The surface covered by this nanobody lay mainly on two helices of a bacterial stress-response A/B barrel domain-containing protein, and extended onto a neighbouring strand. It combined a hydrophobic patch with a cluster of charged side chains, where an arginine sat beside two glutamates.

Target sequence: MLKHIVMWKLKEFAEGKTKAENALIMKESLERLVGIVPEIISLQVGINEKESDMAYDAVLISTFADAEALARYKVHPEHVKVSDYCKKIRESRTFVDFTE

Starting nanobody: QVQLVESGGGLVQPGGSLRLSCAASGFTFGEYEMNWVRQPPGKGLEWVSDIGSFGIFTTYADSVEGRFTIIRDNDKKMVYLQMTSLKTEDTAVYYCARGEFVYEGGLLRKVLTYEGQGTQVTVSS

Folding the sequences together gives this model.
């Protein structure tokens, strides 16, 4: 199975909301895709609880059958809506994909 | 002490419109997703739509997409379902439900809380 791990640093203010508010919106909108996007085997969004110069603000931990399933997830219309929102609120994004 | 009160149902002709309302109290409304579900005659509950806690993201069952719109007003603690192009198959008791995600063994599961008596929608000639 393929693990898709993404971390974001969020802007302090974006889309009329604070970083804390946007982190909650990001978490909710991504987790709502479970049951909507059939390619998702599992998905969890964590929000950083401890401020630190080295800390990112949020993490996605997700599982897909393979790279083809991940590709179908990325283009799913409901995911595209969430991805477009994430692009507006993030300062930076990094990821790791690996097979277990 | 969650309270959800549905209203706005009635008898309409096919092709007609109705707007359902749900008044919420007894919880921090803006922290929860809200849902509409329905129970057609002689059948079980059928999920209709949801709206995220900030009112930004919505999702619809295939059978209603393009015809129904879910809306929330967090200041008034209200959820609405604007229904258009109604069909006889839309006949049901409609309930609003508070939603939340729960982790069980590393898997998300959506949990719905129902407290109201629902509102009857009847689509008939």
């Amino acid at each position: 199975m393929l693990k898709h791990i993404v971390m974001w640093k969020l802007k302090e203010f974006a889309e009329g909301k604070t970083k804390a508010e946007n982190a909650l919106i990001m978490k909710e909108s991504l987790e709502r895709l479970v049951g909507i996007v059939p390619e998702i085997i599992s998905l969890q969004v964590g929000i950083n609880e401890k401020e630190s110069d080295m800390a990112y603000d949020a993490v996605l931990i997700s599982t897909f059958a393979d790279a083809e399933a991940l590709a179908r997830y990325k283009v799913h219309p409901e995911h595209v809506k969430v991805s477009d929102y994430c692009k507006k609120i993030r300062e930076s994004r990094t990821f790791v994909d690996f097979t277990e | 002490q969650v309270q959800l009160v549905e209203s706005g149902g009635g008898l309409v002709q096919p092709g007609g419109s109705l707007r359902l309302s749900c008044a919420a109290s007894g919880f921090t409304f803006g922290e929860y997703e809200m849902n509409w579900v329905r129970q057609p005659p002689g059948k079980g509950l059928e999920w209709v739509s949801d709206i995220g806690s900030f009112g930004i993201f919505t999702t619809y069952a295939d059978s209603v997409e393009g015809r129904f719109t879910i809306i929330r007003d967090n200041d008034k603690k209200m959820v609405y379902l604007q229904m258009t192009s109604l069909k006889t198959e839309d006949t049901a008791v409609y309930y609003c439900a508070r939603g939340e995600f729960v982790y069980e063994g590393g898997l998300l599961r959506k949990v719905l809380t129902y407290e109201g008596q629902g509102t009857q929608v009847t689509v008939s000639s």

All structures and binding outcomes here are computational predictions, and none was measured. Residues are numbered sequentially along each chain, without an antibody numbering scheme. Each mutant was built from and compared with the best design so far, called the template.

The first mutant carried T59H, just past the binder's CDR2 loop, and predicted binding was unchanged. Threonine had hydrogen-bonded to target R32 and touched I36. Histidine kept I36 and reached target E78 but gave up the hydrogen bond, so gains and losses may have cancelled. The starting design remained the template.

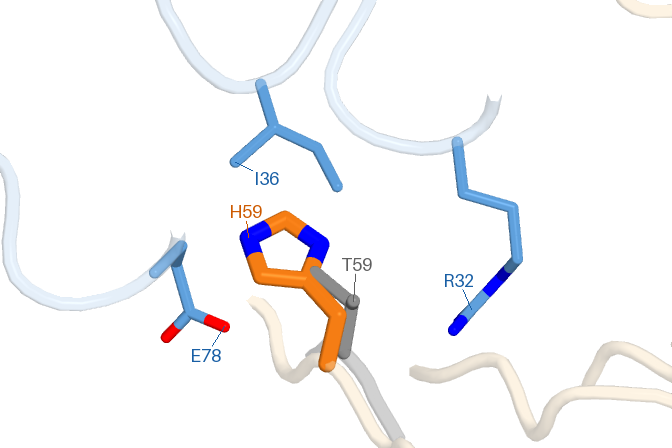
T59H near target R32, I36 and E78, with the old side chain in gray, the new one in orange and target residues in blue. Here and below, any dashes link polar atoms that lie close in one sampled model; the discussion ignores those that don't recur across predictions.

I56V, in CDR2, ranked about the same as the template and was set aside. Valine is one carbon smaller than isoleucine, yet it still rested against target I25, suggesting that either branched hydrophobic side chain could serve here.

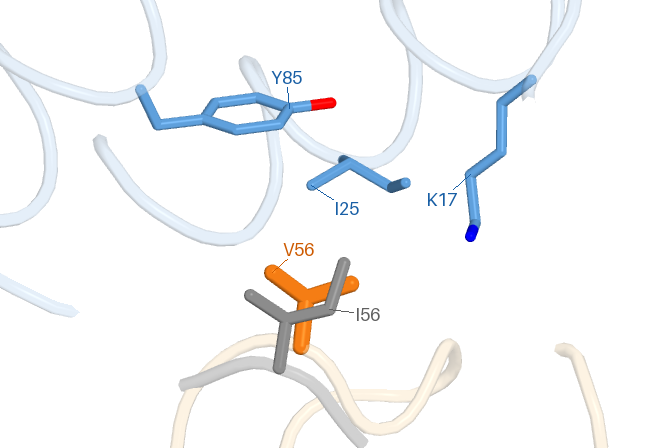
I56V beside target K17, I25 and Y85.

Combining E33I in CDR1 with I56V, T59H and the CDR3 substitution G105D improved predicted binding. Binder E33 had formed a salt bridge with target R32, but it also sat close to the like charge of target E28. Isoleucine lost the bridge and lay against E28 without that repulsion. Binder V56 touched target I25 and Y85, binder H59 now hydrogen-bonded to target R32, and position 105 made no lasting contact with either residue in place.

Since I56V and T59H had each been neutral alone, relief of the repulsion was a plausible explanation, although no mutant isolated it. All four substitutions were carried into the new template.

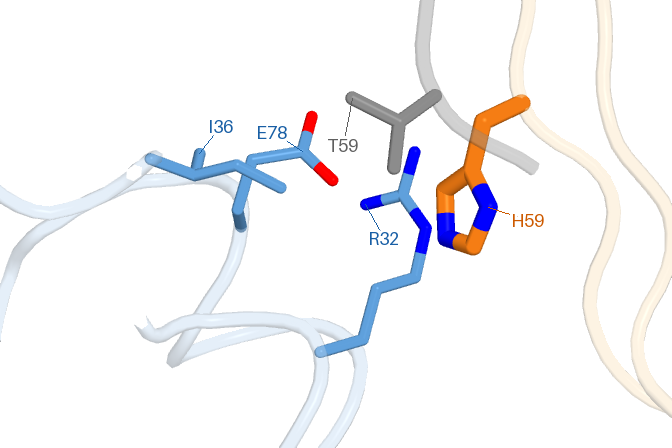
T59H with target R32, I36 and E78.

F54A, in CDR2, was predicted to weaken binding. The phenylalanine ring had spread across target K17, E21, L24 and I25, whereas alanine reached only I25. An aromatic ring can cover both hydrophobic residues and the carbon stems of charged ones, and losing that cover probably explained the result. The binder kept F54.

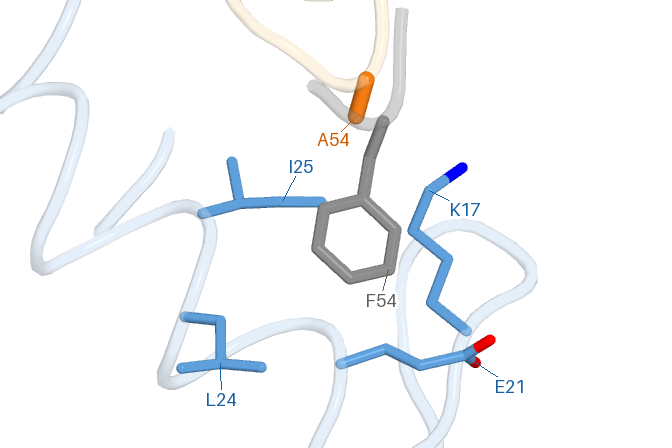
F54A against target K17, E21, L24 and I25.

The next mutant joined F54Y and H59E to the CDR3 substitutions L108R and K110Y, and it ranked far worse. It could not be placed reliably on the target, so its contacts were unknown. In the template, binder H59 had hydrogen-bonded to target R32, and binder L108 had leaned on target E31 and V34. Putting charges at these positions might have disturbed the fit, but the blame could not be divided among the four substitutions, and all were dropped.

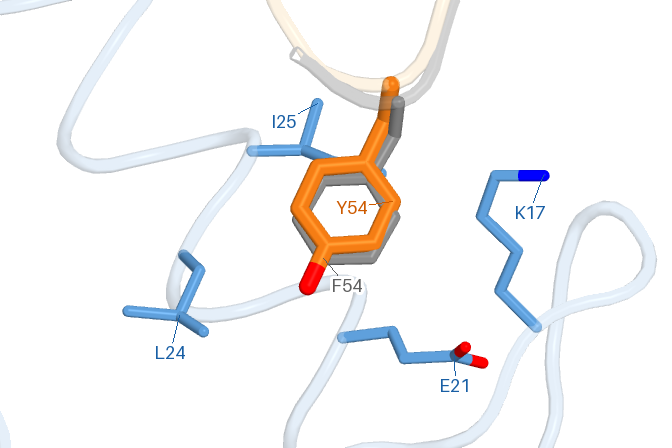
F54Y with target K17, E21, L24 and I25.

With H59Y, predicted binding stayed level. Tyrosine lost the hydrogen bond to target R32 but still lay against that residue, and it extended to target I36 and E78. Broader contact may have compensated for the missing polar interaction. The template retained histidine.

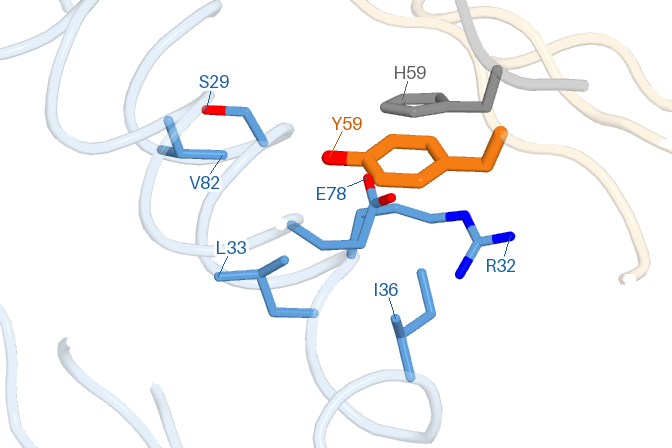
H59Y among target residues including R32, I36 and E78.

F57V, in CDR2, was predicted to destabilize the complex severely. Phenylalanine had bridged the two target helices, touching I25 and S29 on one and V82 and Y85 on the other. Of these, valine kept only S29, and binder H59 also lost its hold on target R32. New backbone hydrogen bonds to target R32 and K81 apparently could not replace a ring seated between the helices, and the mutant was discarded.

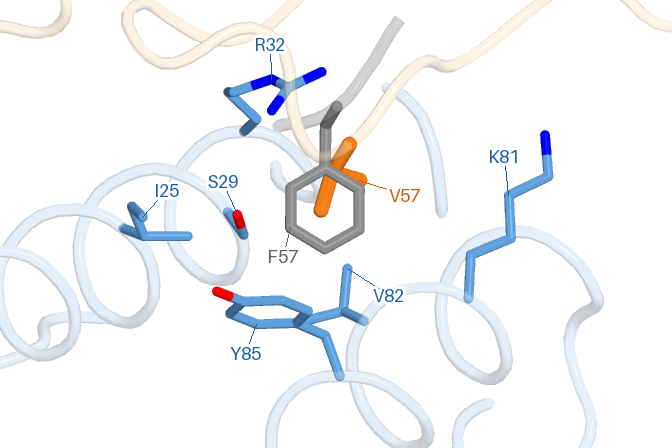
F57V near target I25, S29, R32, K81, V82 and Y85.

Together, I33V and the CDR2 substitutions G52K, S53N and F57L greatly reduced predicted binding. No dependable model of the complex emerged, leaving only the old contacts as a guide. Binder I33, G52 and S53 had all faced target E28, with the serine hydrogen-bonding to it. Lysine in place of glycine might have crowded that site, while leucine removed the ring at position 57. No single cause could be established, and the template stayed as it was.

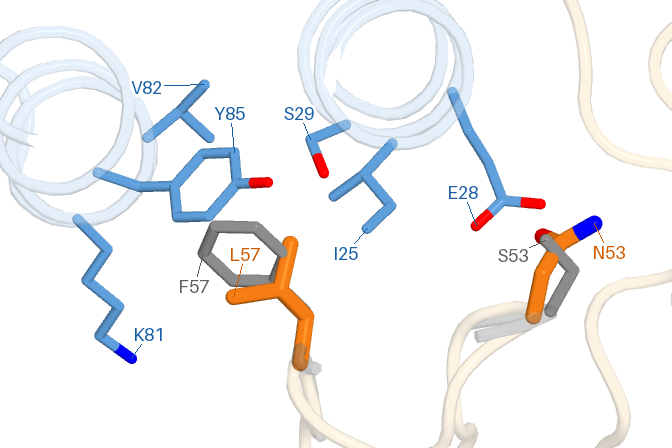
F57L and S53N, overlaid on the template's pose, with target I25, E28, S29, K81, V82 and Y85.

A mutant that restored three starting residues through I33E, H59T and D105G, and added F101Y in CDR3, ranked worse. Binder E33 regained its salt bridge to target R32 along with its proximity to the negative charge of E28. At position 101, phenylalanine had touched target E31 and R32, but tyrosine touched only R32. The result fitted the idea that an acid suited position 33 poorly, though F101Y could also have been responsible. None of these changes was kept.

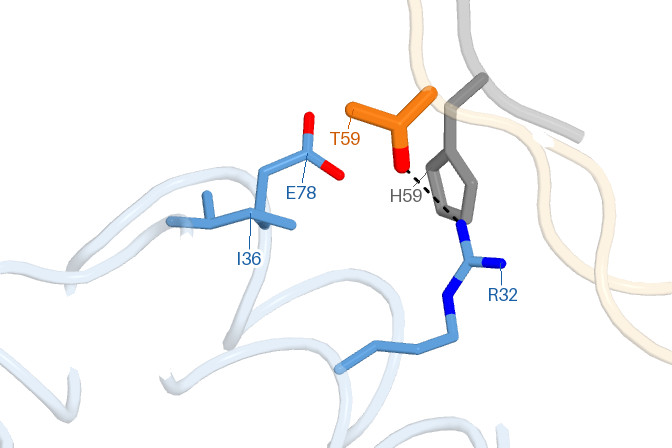
H59T beside target R32, I36 and E78.

Y103T, in CDR3, was expected to hurt binding. Tyrosine had reached target Q44 on the strand, while the much shorter threonine found no consistent partner. This edge of the site seemed to need a side chain with reach, and the tyrosine stayed.

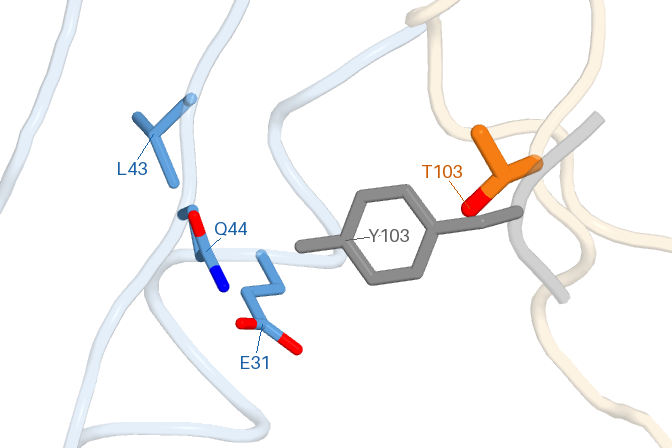
Y103T near target E31, L43 and Q44.

Further along CDR3, K110R was predicted to strengthen binding. Lysine had been near the like charge of target R32 without settling against it. Arginine carried the same charge but made direct contact. The flat guanidinium groups of two arginines can stack despite their charges, which may explain the gain. This mutant became the template.

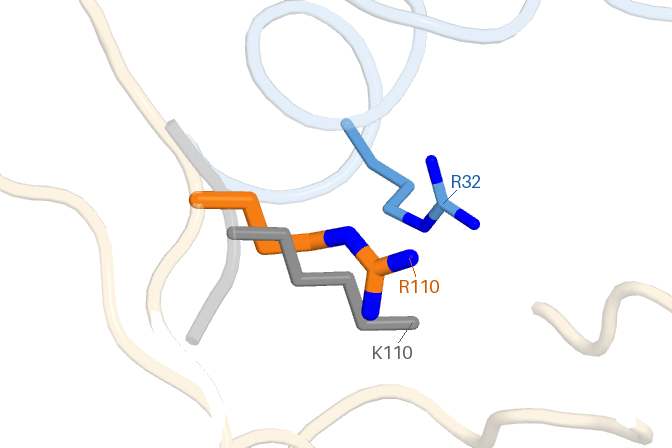
K110R next to target R32.

D50P, in the strand leading into CDR2, sharply reduced predicted binding and left no reliable bound arrangement. Aspartate had formed a salt bridge with target R32. Proline removes that charge and also tends to distort a strand, so the loss could have reflected the missing bridge, a disturbed backbone or both. The binder kept D50.

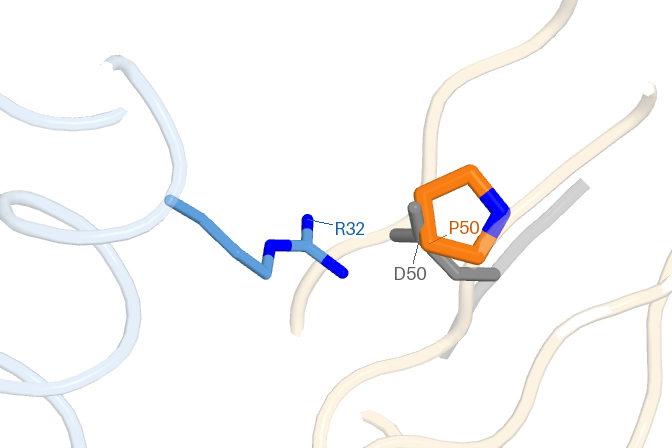
D50P with target R32.

The combination of I33V, G52P, F54H and V56T ranked far below the template, and its position on the target was too uncertain to interpret. Binder F54 and V56 had covered the hydrophobic patch around target I25, which the more polar histidine and threonine would probably suit less well. Proline might also have bent CDR2 near target E28. These possibilities could not be separated, and the whole set was rejected.

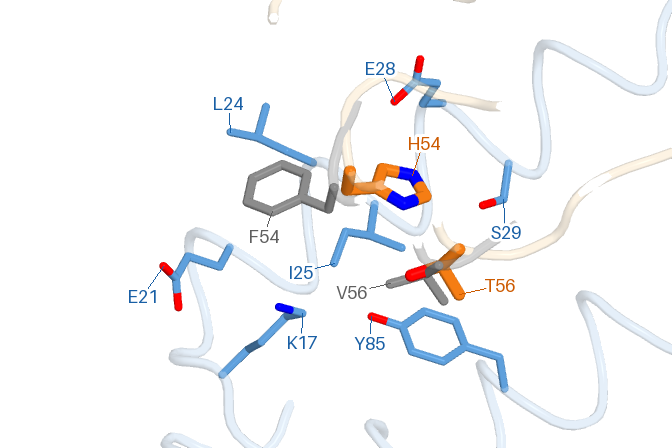
F54H and V56T among target residues including L24, I25, E28 and Y85.

G106H, in CDR3, made no appreciable difference to predicted binding. Glycine and histidine both merely grazed target S42, so the added ring apparently had little to engage. Binder L108 picked up contact with target V34 without evident benefit, and the substitution was not adopted.

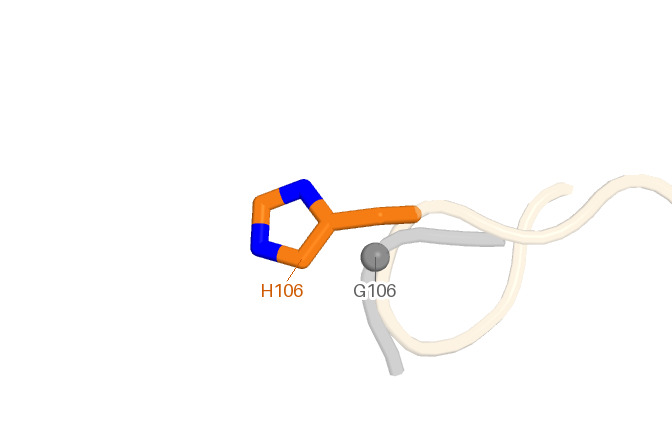
G106H, with no target residue close enough to be drawn.

F57W was predicted to weaken binding. In this template, phenylalanine touched target I25, S29, K81, V82 and Y85, whereas tryptophan retained only S29. The larger ring thus covered less of the site, probably because it could not sit in the same groove. Taken with F57V, this pointed to a need for a particular shape as well as hydrophobicity, and phenylalanine remained.

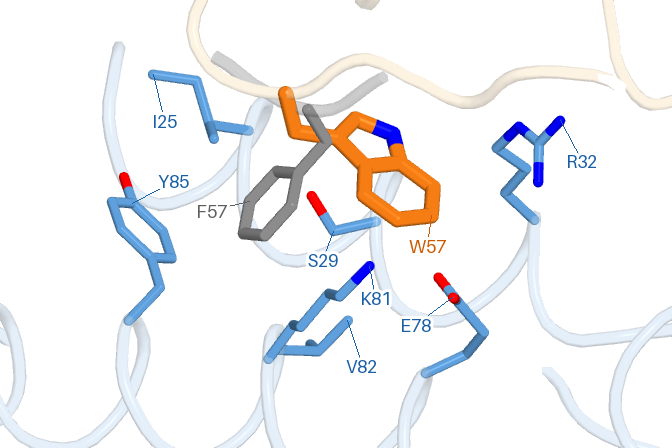
F57W amid target residues including I25, S29, K81, V82 and Y85.

S53T, in CDR2, ranked worse and was dropped. Threonine preserved both the backbone and side-chain hydrogen bonding to target E28 and even added packing against it. The contacts did not explain the decline.

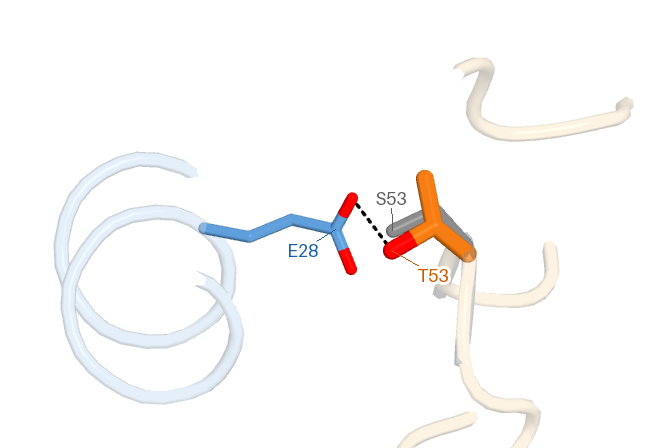
S53T beside target E28.

L108I, in CDR3, was predicted to stabilize the complex. Leucine and isoleucine both rested on target E31, but in the mutant, binder Y103 also lay against E31 and hydrogen-bonded to it. Isoleucine branches closer to the backbone and may have shifted the loop in the tyrosine's favor. Binder D50 lost some packing against target R32 but held its salt bridge. The substitution was kept.

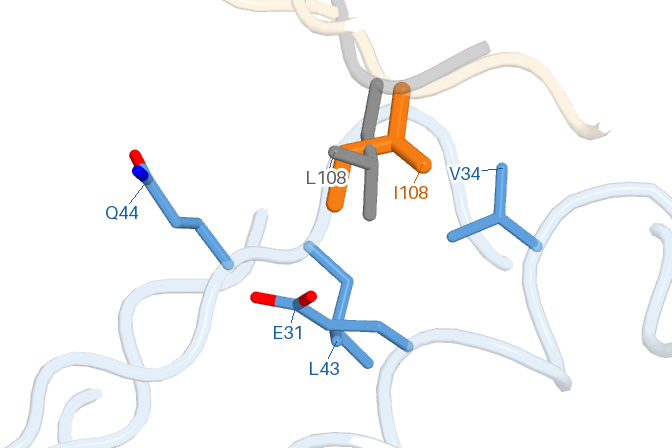
L108I near target E31, V34, L43 and Q44.

That mutant was the best design overall. It carried E33I, I56V, T59H, G105D, L108I and K110R, ranked far better than the starting nanobody, and had a confidently predicted interface.

Final nanobody: QVQLVESGGGLVQPGGSLRLSCAASGFTFGEYIMNWVRQPPGKGLEWVSDIGSFGVFTHYADSVEGRFTIIRDNDKKMVYLQMTSLKTEDTAVYYCARGEFVYEDGLIRRVLTYEGQGTQVTVSS

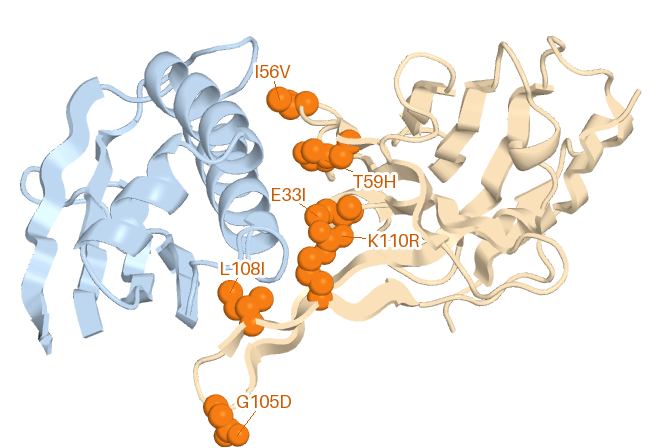
The whole final complex, with the target in pale blue, the binder in pale orange and the side chains that differ from the start as orange spheres.

Against this target, the predictions favored hydrophobic cover around target I25 and between the helices. Phenylalanine supplied it at binder positions 54 and 57, with valine or isoleucine at 56. Facing target E28, the preferred designs had a hydrogen-bonding serine at binder position 53 and an uncharged isoleucine at 33, though the latter was never tested alone. Target R32 was best met by binder D50 for the salt bridge, with binder F101 and R110 alongside, while position 59 tolerated threonine, histidine or tyrosine. Near target E31, the predictions favored a long-reaching tyrosine at binder position 103 and isoleucine at 108.

They argued against shrinking the binder's aromatic side chains at 54, 57 or 103, enlarging 57 to tryptophan or 53 to threonine, and replacing D50 with proline. Grouped changes that brought lysine or proline to position 52, or new charges to 59 and 108, also fared badly, although no one substitution in those groups could be held responsible.